An isoleucine on a helix of the target, a DUF1858 domain-containing protein from an Elusimicrobiota bacterium, lay among the CDR1 and CDR2 side chains of the starting nanobody (VHH), while CDR3 rested against methionine and histidine side chains. All structures and outcomes here were computed, not measured, and experiments might show different effects on binding.

Target sequence: MEEKIINPDWTLFEILEKYPQAENVLYSLGFAGVKNPVMKNTHARIMTLRKGCSHLGIEEKKVKEELEKAGFKISF

Starting nanobody: QVQLQESGGGLVQAGGSLRLSCVASGRSISDLIMVWFRQAPGKERKFVAAILDEDTKYAESVKGRFTISRDNAKNTVHLQMNSLKPEDTAVYYCHSVIIRTLDHYWGKGTQVTVSS

Backbone model:
């Protein structure tokens, strides 16, 4: 049994390096920059998942729920 | 509608220092991710440093030598460049991203030339 653990204090860039399959889930949650090539090299390198929730007004509870549905584990 | 103006470039000897500034207008830098890139002749633009709130990130090649900072009152971001090397020679570009919309803007760049 293999768990895919995401640390909410990783940057979006680090999450996608480790788990590229998280891209579509993050995009659907409102992290639109994950599919933008320019933003991947600027925004995603300094924006953590936790900060993104705060700055973009995305609920941490919803992020946890959707990532867990996709097979990831995350604790805020 | 963000305008970015870089300044502070010039010619400096190896081991020297320069301080670059980027003045933003049209929006408060508190709403922006502010980034420095550089481009050496014939090469791609490369990430140098970024600042968001109190968090900073640096390219490995500049860690310990360069410091990014911001002055919210002047709507300005600075890049303090110490211990300069000829390899740091490039056009330095200020870049901003509006956090909520992801719109992005580039400055026109400022030349830094480091001689041996």
């Amino acid at each position: 049994m293999e768990e895919k653990i995401i640390n909410p204090d990783w940057t979006l860039f680090e999450i996608l390096e480790k788990y590229p399959q998280a891209e579509n889930v993050l995009y659907s949650l409102g992290f639109a920059g994950v599919k933008n090539p320019v933003m991947k090299n600027t925004h995603a390198r300094i924006m953590t998942l936790r900060k993104g929730c705060s700055h973009l007004g995305i609920e941490e509870k919803k992020v946890k729920e959707e990532l867990e549905k996709a097979g990831f584990k995350i604790s805020f | 509608q963000v305008q970015l103006q870089e300044s502070g470039g010039g010619l400096v000897q190896a081991g020297g220092s320069l301080r670059l500034s980027c003045v933003a207008s049209g929006r408060s830098i508190s709403d922006l991710i502010m980034v420095w890139f550089r481009q050496a002749p014939g090469k791609e633009r490369k990430f140098v440093a970024a600042i968001l709130d109190e968090d900073t990130k640096y390219a490995e090649s500049v860690k310990g030598r360069f410091t990014i900072s911001r002055d919210n009152a002047k709507n300005t971001v600075h890049l303090q460049m110490n211990s300069l090397k000829p390899e740091d020679t490039a056009v330095y570009y200020c870049h901003s991203v509006i956090i909520r919309t992801l719109d992005h803007y580039w400055g026109k760049g400022t030349q830094v030339t480091v001689s041996s």

Numbering ran sequentially along each chain, without an antibody scheme. Every edit was made to the binder, on the best design so far, called the baseline.

## Trial 1: K57R and H104Y

K57 in CDR2 lay against that isoleucine, target I46, and H104 in CDR3 against target M39. The takeaway for K57R with H104Y was that predicted binding held about steady, so neither was kept. R57 still touched I46 and Y104 also reached target V38, but the larger side chains brought no evident net benefit.

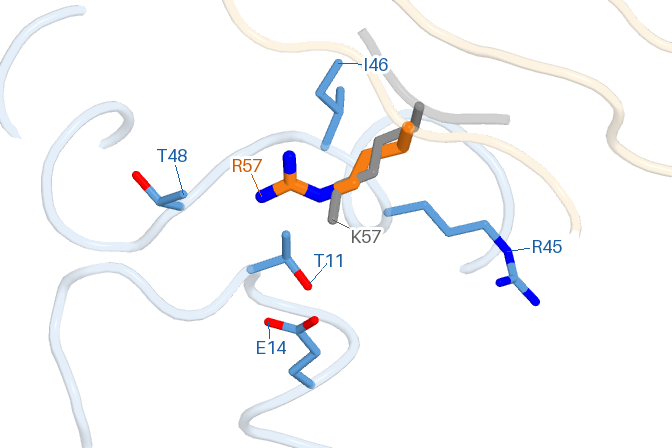
K57R near target T11, E14, R45 and I46, with the old side chain gray, the new one orange and target residues blue. Throughout, dashed lines are the polar contacts of just the one model drawn; the text goes by what most predictions agree on, which may be fewer bonds.

## Trial 2: D53E and H104Y

D53 in CDR2 hydrogen-bonded to target H55, and H104 touched target M39. D53E with H104Y was flagged as probably neutral for predicted affinity, and the baseline stood. The longer E53 kept the hydrogen bond and added a salt bridge to target K51, while Y104 again reached target V38. These contacts did not explain the lack of gain.

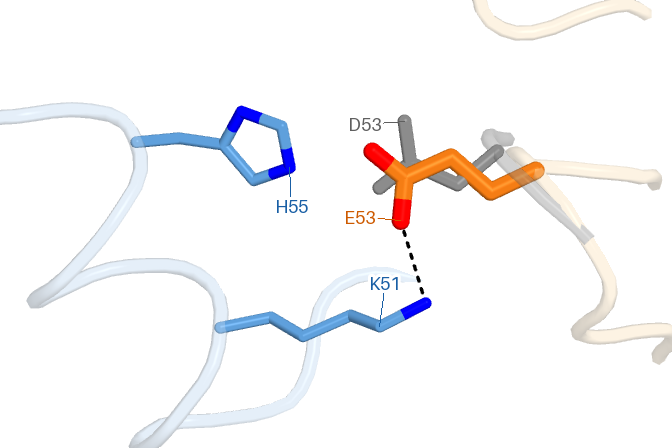
D53E beside target K51 and H55.

## Trial 3: K57M

K57M replaced the lysine on target I46 with an uncharged chain of similar length. As a variant of the baseline, it was a weaker predicted binder and was dropped. It could not be placed reliably on the target, but the loss suggested that lysine's charge mattered alongside its packing.

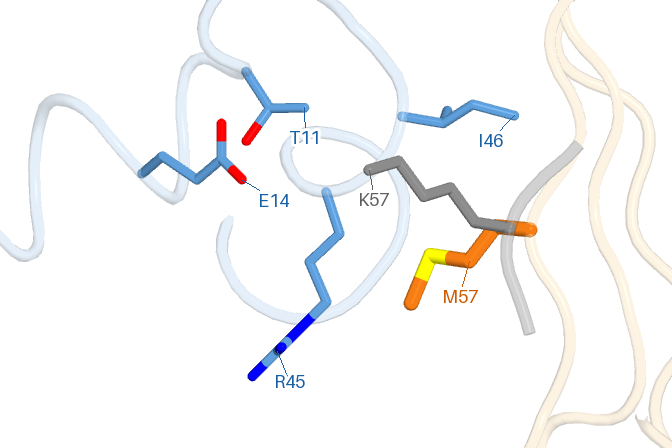
K57M with target T11, E14, R45 and I46.

## Trial 4: I33M and L52I

I33 in CDR1 touched target H43 and I46, and L52 in CDR2 touched target I46 and M47. For I33M with L52I, the upshot was that modelled binding deteriorated, and both were discarded. No dependable pose emerged. Both edits preserved hydrophobicity, so shape may have mattered around I46, though neither could be blamed alone.

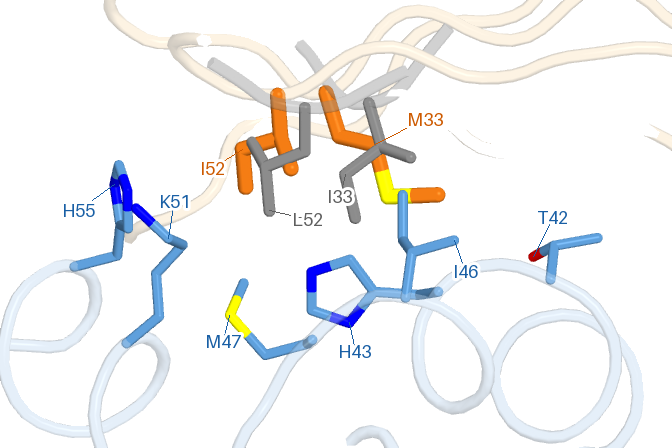
I33M and L52I around target H43, I46 and M47.

## Trial 5: L52F and K57A

L52F enlarged the leucine on target I46 and M47, while K57A truncated the lysine on I46. The pair was flagged for a possible loss of predicted affinity and set aside. Its binding geometry was uncertain. Crowding by the ring, loss of the long cationic chain, or both could have been responsible.

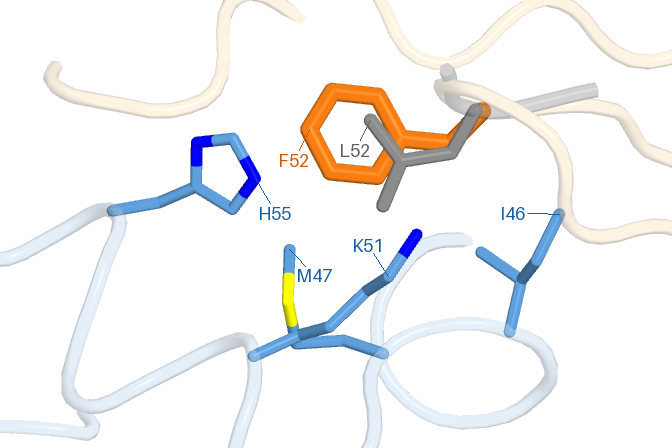
L52F among target I46, M47, K51 and H55.

## Trial 6: D53E and K57R

D53E lengthened the acid bonded to target H55, and K57R changed the base on target I46. This variant was predicted to bind more strongly and became the baseline. E53 kept its hydrogen bond and formed a salt bridge with target K51, while R57 lay against target T11 and I46 and paired with E14. Binder F47 and A50 gained contacts with target R45 and I46, respectively, while binder D55 left I46 and L102 left target A32.

Longer side chains plausibly brought opposite charges within reach. Each edit had been neutral alongside H104Y, so the credit went to the pair.

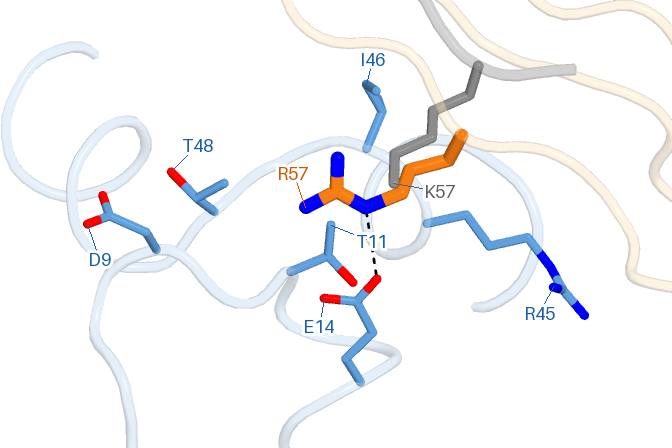
K57R with target D9, T11, E14 and I46.

## Trial 7: V35Q

V35 in CDR1 had no consistent contact with the target. The takeaway for V35Q was that computed binding deteriorated sharply, so valine stayed. No trustworthy pose was available to explain this, although a longer, polar side chain may have disturbed the nanobody's own packing beneath the interface.

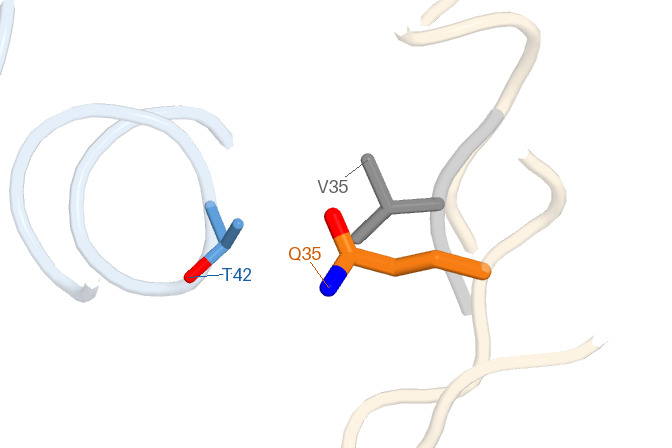
V35Q near target T42.

## Trial 8: R57Y

Binder R57 touched target T11 and I46 and formed the salt bridge with E14. R57Y was flagged for a possibly large loss of predicted affinity and was rejected. The variant's placement was unresolved, but a neutral, rigid ring presumably could not replace the charge pair.

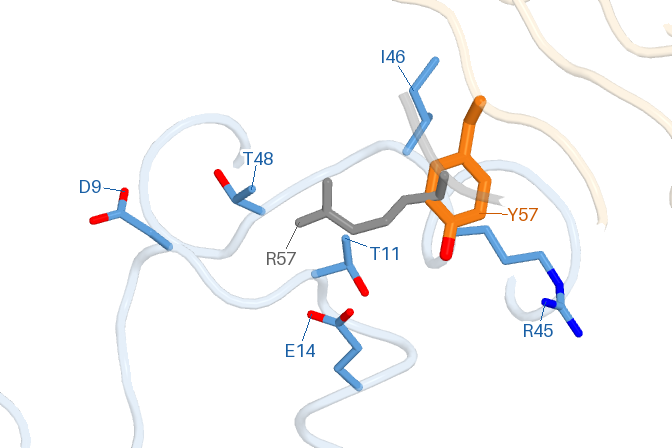
R57Y with target D9, T11, E14 and I46.

## Trial 9: R57E

R57E reversed the charge of the residue paired with target E14. The variant was a far weaker predicted binder than the baseline and was not kept. E57 rested against target R45 instead, while binder A50 lost target I46 and binder H95 lost target T42. Repulsion from the target's acidic E14 and D9 was a likely cause.

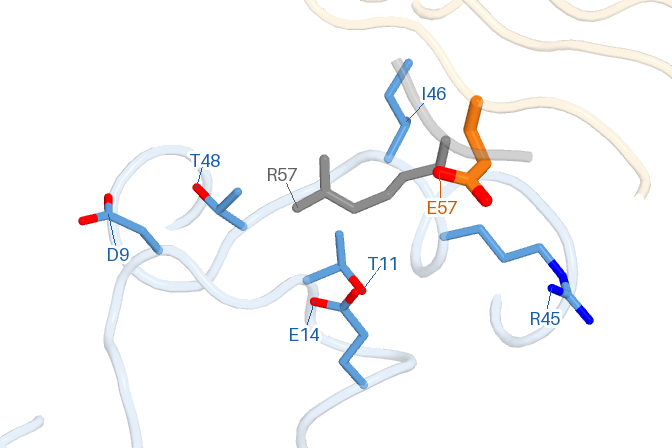
R57E with target D9, E14, R45 and I46.

## Trial 10: R57L

R57L put an aliphatic side chain where arginine met target T11, E14 and I46. The upshot was a steep decline in modelled binding, and arginine remained. No reliable pose was found. As with K57M, a hydrophobic partner for I46 seemed insufficient without a positive charge.

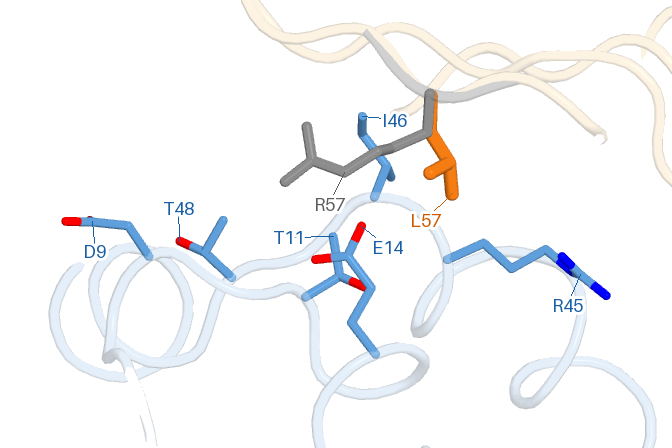
R57L, laid onto the earlier design's pose, near target T11, E14 and I46.

## Trial 11: L102F

L102 in CDR3 lay against target M39 and H43. L102F was flagged for a possible gain in predicted affinity and entered the baseline. F102 kept those contacts and extended to target A32 and G33. Such small residues probably left a shallow surface that a flat ring covered better than leucine.

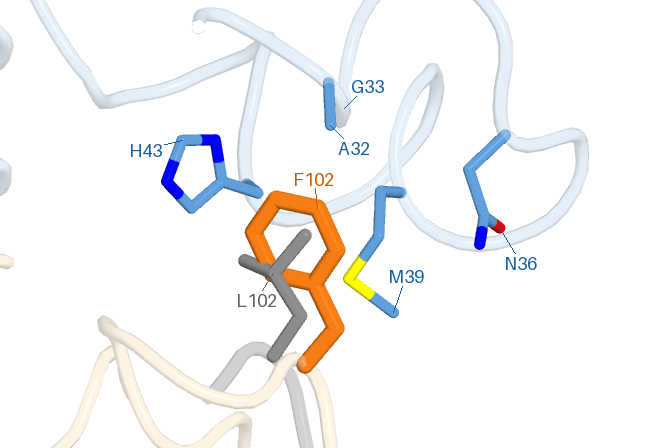
L102F among target A32, G33, M39 and H43.

## Trial 12: I99S and H104W

In CDR3, I99 touched target H55, and H104 by now touched target V38 and M39. With I99S and H104W, the nanobody was expected to bind far more weakly than the baseline, and neither edit was retained. S99 traded its packing for a hydrogen bond to target H43, while W104 touched target N36 and M39 but not V38. Lost nonpolar cover on H55 or the indole's bulk could have caused the decline.

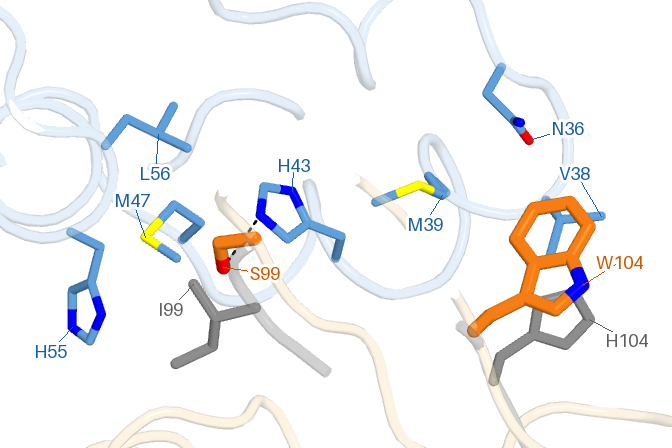
I99S and H104W with target N36, V38, M39, H43 and H55.

## Trial 13: E53N

Binder E53 paired with target K51 and hydrogen-bonded to target H55. The takeaway for E53N was that predicted binding deteriorated greatly, so glutamate stayed. The shorter, neutral N53 only grazed H55, and the bridge from binder R57 to target E14 also disappeared. This suggested that the charge pairs supported each other in positioning CDR2.

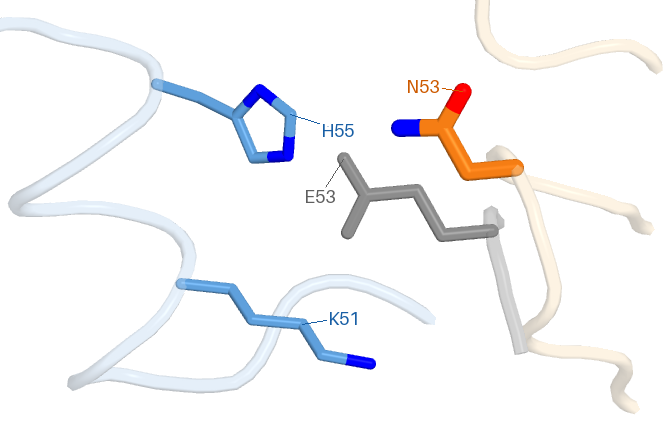
E53N beside target K51 and H55.

## Trial 14: V97T

V97 in CDR3 rested on target M39. V97T, which swapped a methyl for a hydroxyl, was flagged for a possible gain in computed affinity and joined the baseline. T97 still touched M39, while binder V35 gained target T42 and binder F37 gained target N41. The nanobody may have settled more closely, but the contacts revealed no specific role for the hydroxyl.

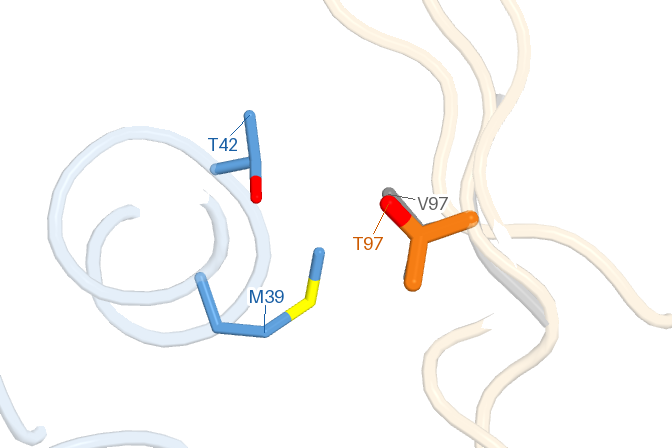
V97T near target M39 and T42.

## Trial 15: F102Q

Binder F102 covered target A32, G33, M39 and H43. As a variant of the baseline, F102Q was a much weaker predicted binder and was dropped. Q102 hydrogen-bonded to the G33 backbone and touched target M39 and L56, but left A32 and H43. Among other shifts, binder E54 lost a salt bridge to target K51, and binder R57 lost target T11. The new hydrogen bond apparently could not repay the loss of the ring's nonpolar surface.

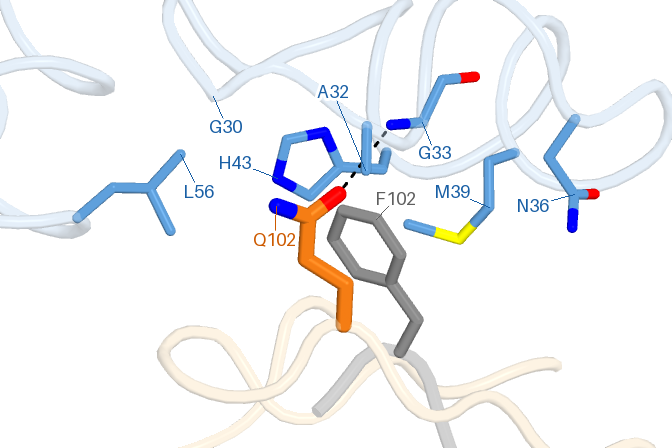
F102Q among target A32, G33, M39, H43 and L56.

## Trial 16: L52Y

Binder L52 sat against target I46 and M47. For L52Y, the upshot was that modelled binding fell steeply, and leucine was retained. Y52 kept those contacts and added packing and a hydrogen bond with target H55, so the contacts alone did not explain the loss. A tight fit at this position was one possibility, compatible with the earlier trials containing L52I and L52F.

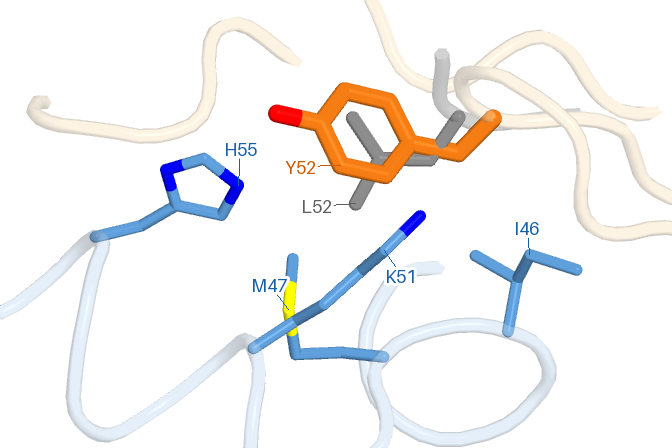
L52Y among target I46, M47, K51 and H55.

## Trial 17: R100M and F102T

R100 in CDR3 hydrogen-bonded to the backbone of target H55, and F102 covered target A32, G33, M39 and H43. R100M with F102T was flagged for a possible loss of predicted affinity and was not adopted. M100 touched target M47, H55 and L56 and made a backbone hydrogen bond to H43. T102 retained only M39, which binder T97 and H104 both lost. Removing the ring plausibly contributed, given F102Q, but the effect of R100M was not isolated.

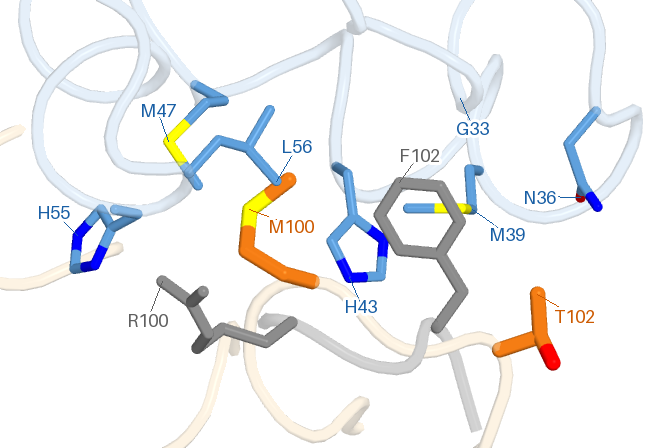
R100M and F102T with target M39, H43, M47, H55 and L56.

## The final design and the target's preferences

The best design, reached in trial 14, carried D53E, K57R, V97T and L102F. It was predicted to bind far better than the starting nanobody, with a confidently modelled interface.

Final nanobody: QVQLQESGGGLVQAGGSLRLSCVASGRSISDLIMVWFRQAPGKERKFVAAILEEDTRYAESVKGRFTISRDNAKNTVHLQMNSLKPEDTAVYYCHSTIIRTFDHYWGKGTQVTVSS

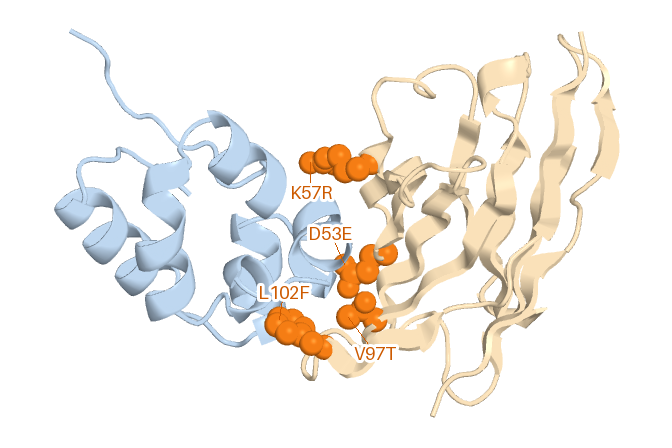
The whole final complex, with the target pale blue, the binder pale orange and side chains that differ from the start as orange spheres.

The predictions favored a hydrophobic core around target I46, flanked by long, complementary charges. Binder I33, A50 and L52 supplied the core. Arginine at binder position 57 lay across target T11 and I46, paired with E14 and hydrogen-bonded to the D9 backbone. Glutamate at position 53 engaged target H55 and joined binder E54 and D55 around target K51.

In CDR3, they favored phenylalanine at 102 over target A32, G33, M39 and H43, and threonine at 97 against M39. Binder I99 and R100 held target H55, binder H104 met target V38 and M39, and binder V35, F37 and H95 gathered around target T42.

The changes to avoid, by these predictions, were a neutral or acidic residue at binder position 57, a short amide at 53, tyrosine at 52, and glutamine at 35 or 102. Added hydrogen bonds did not by themselves signal stronger predicted binding, particularly when they came at the expense of nonpolar packing.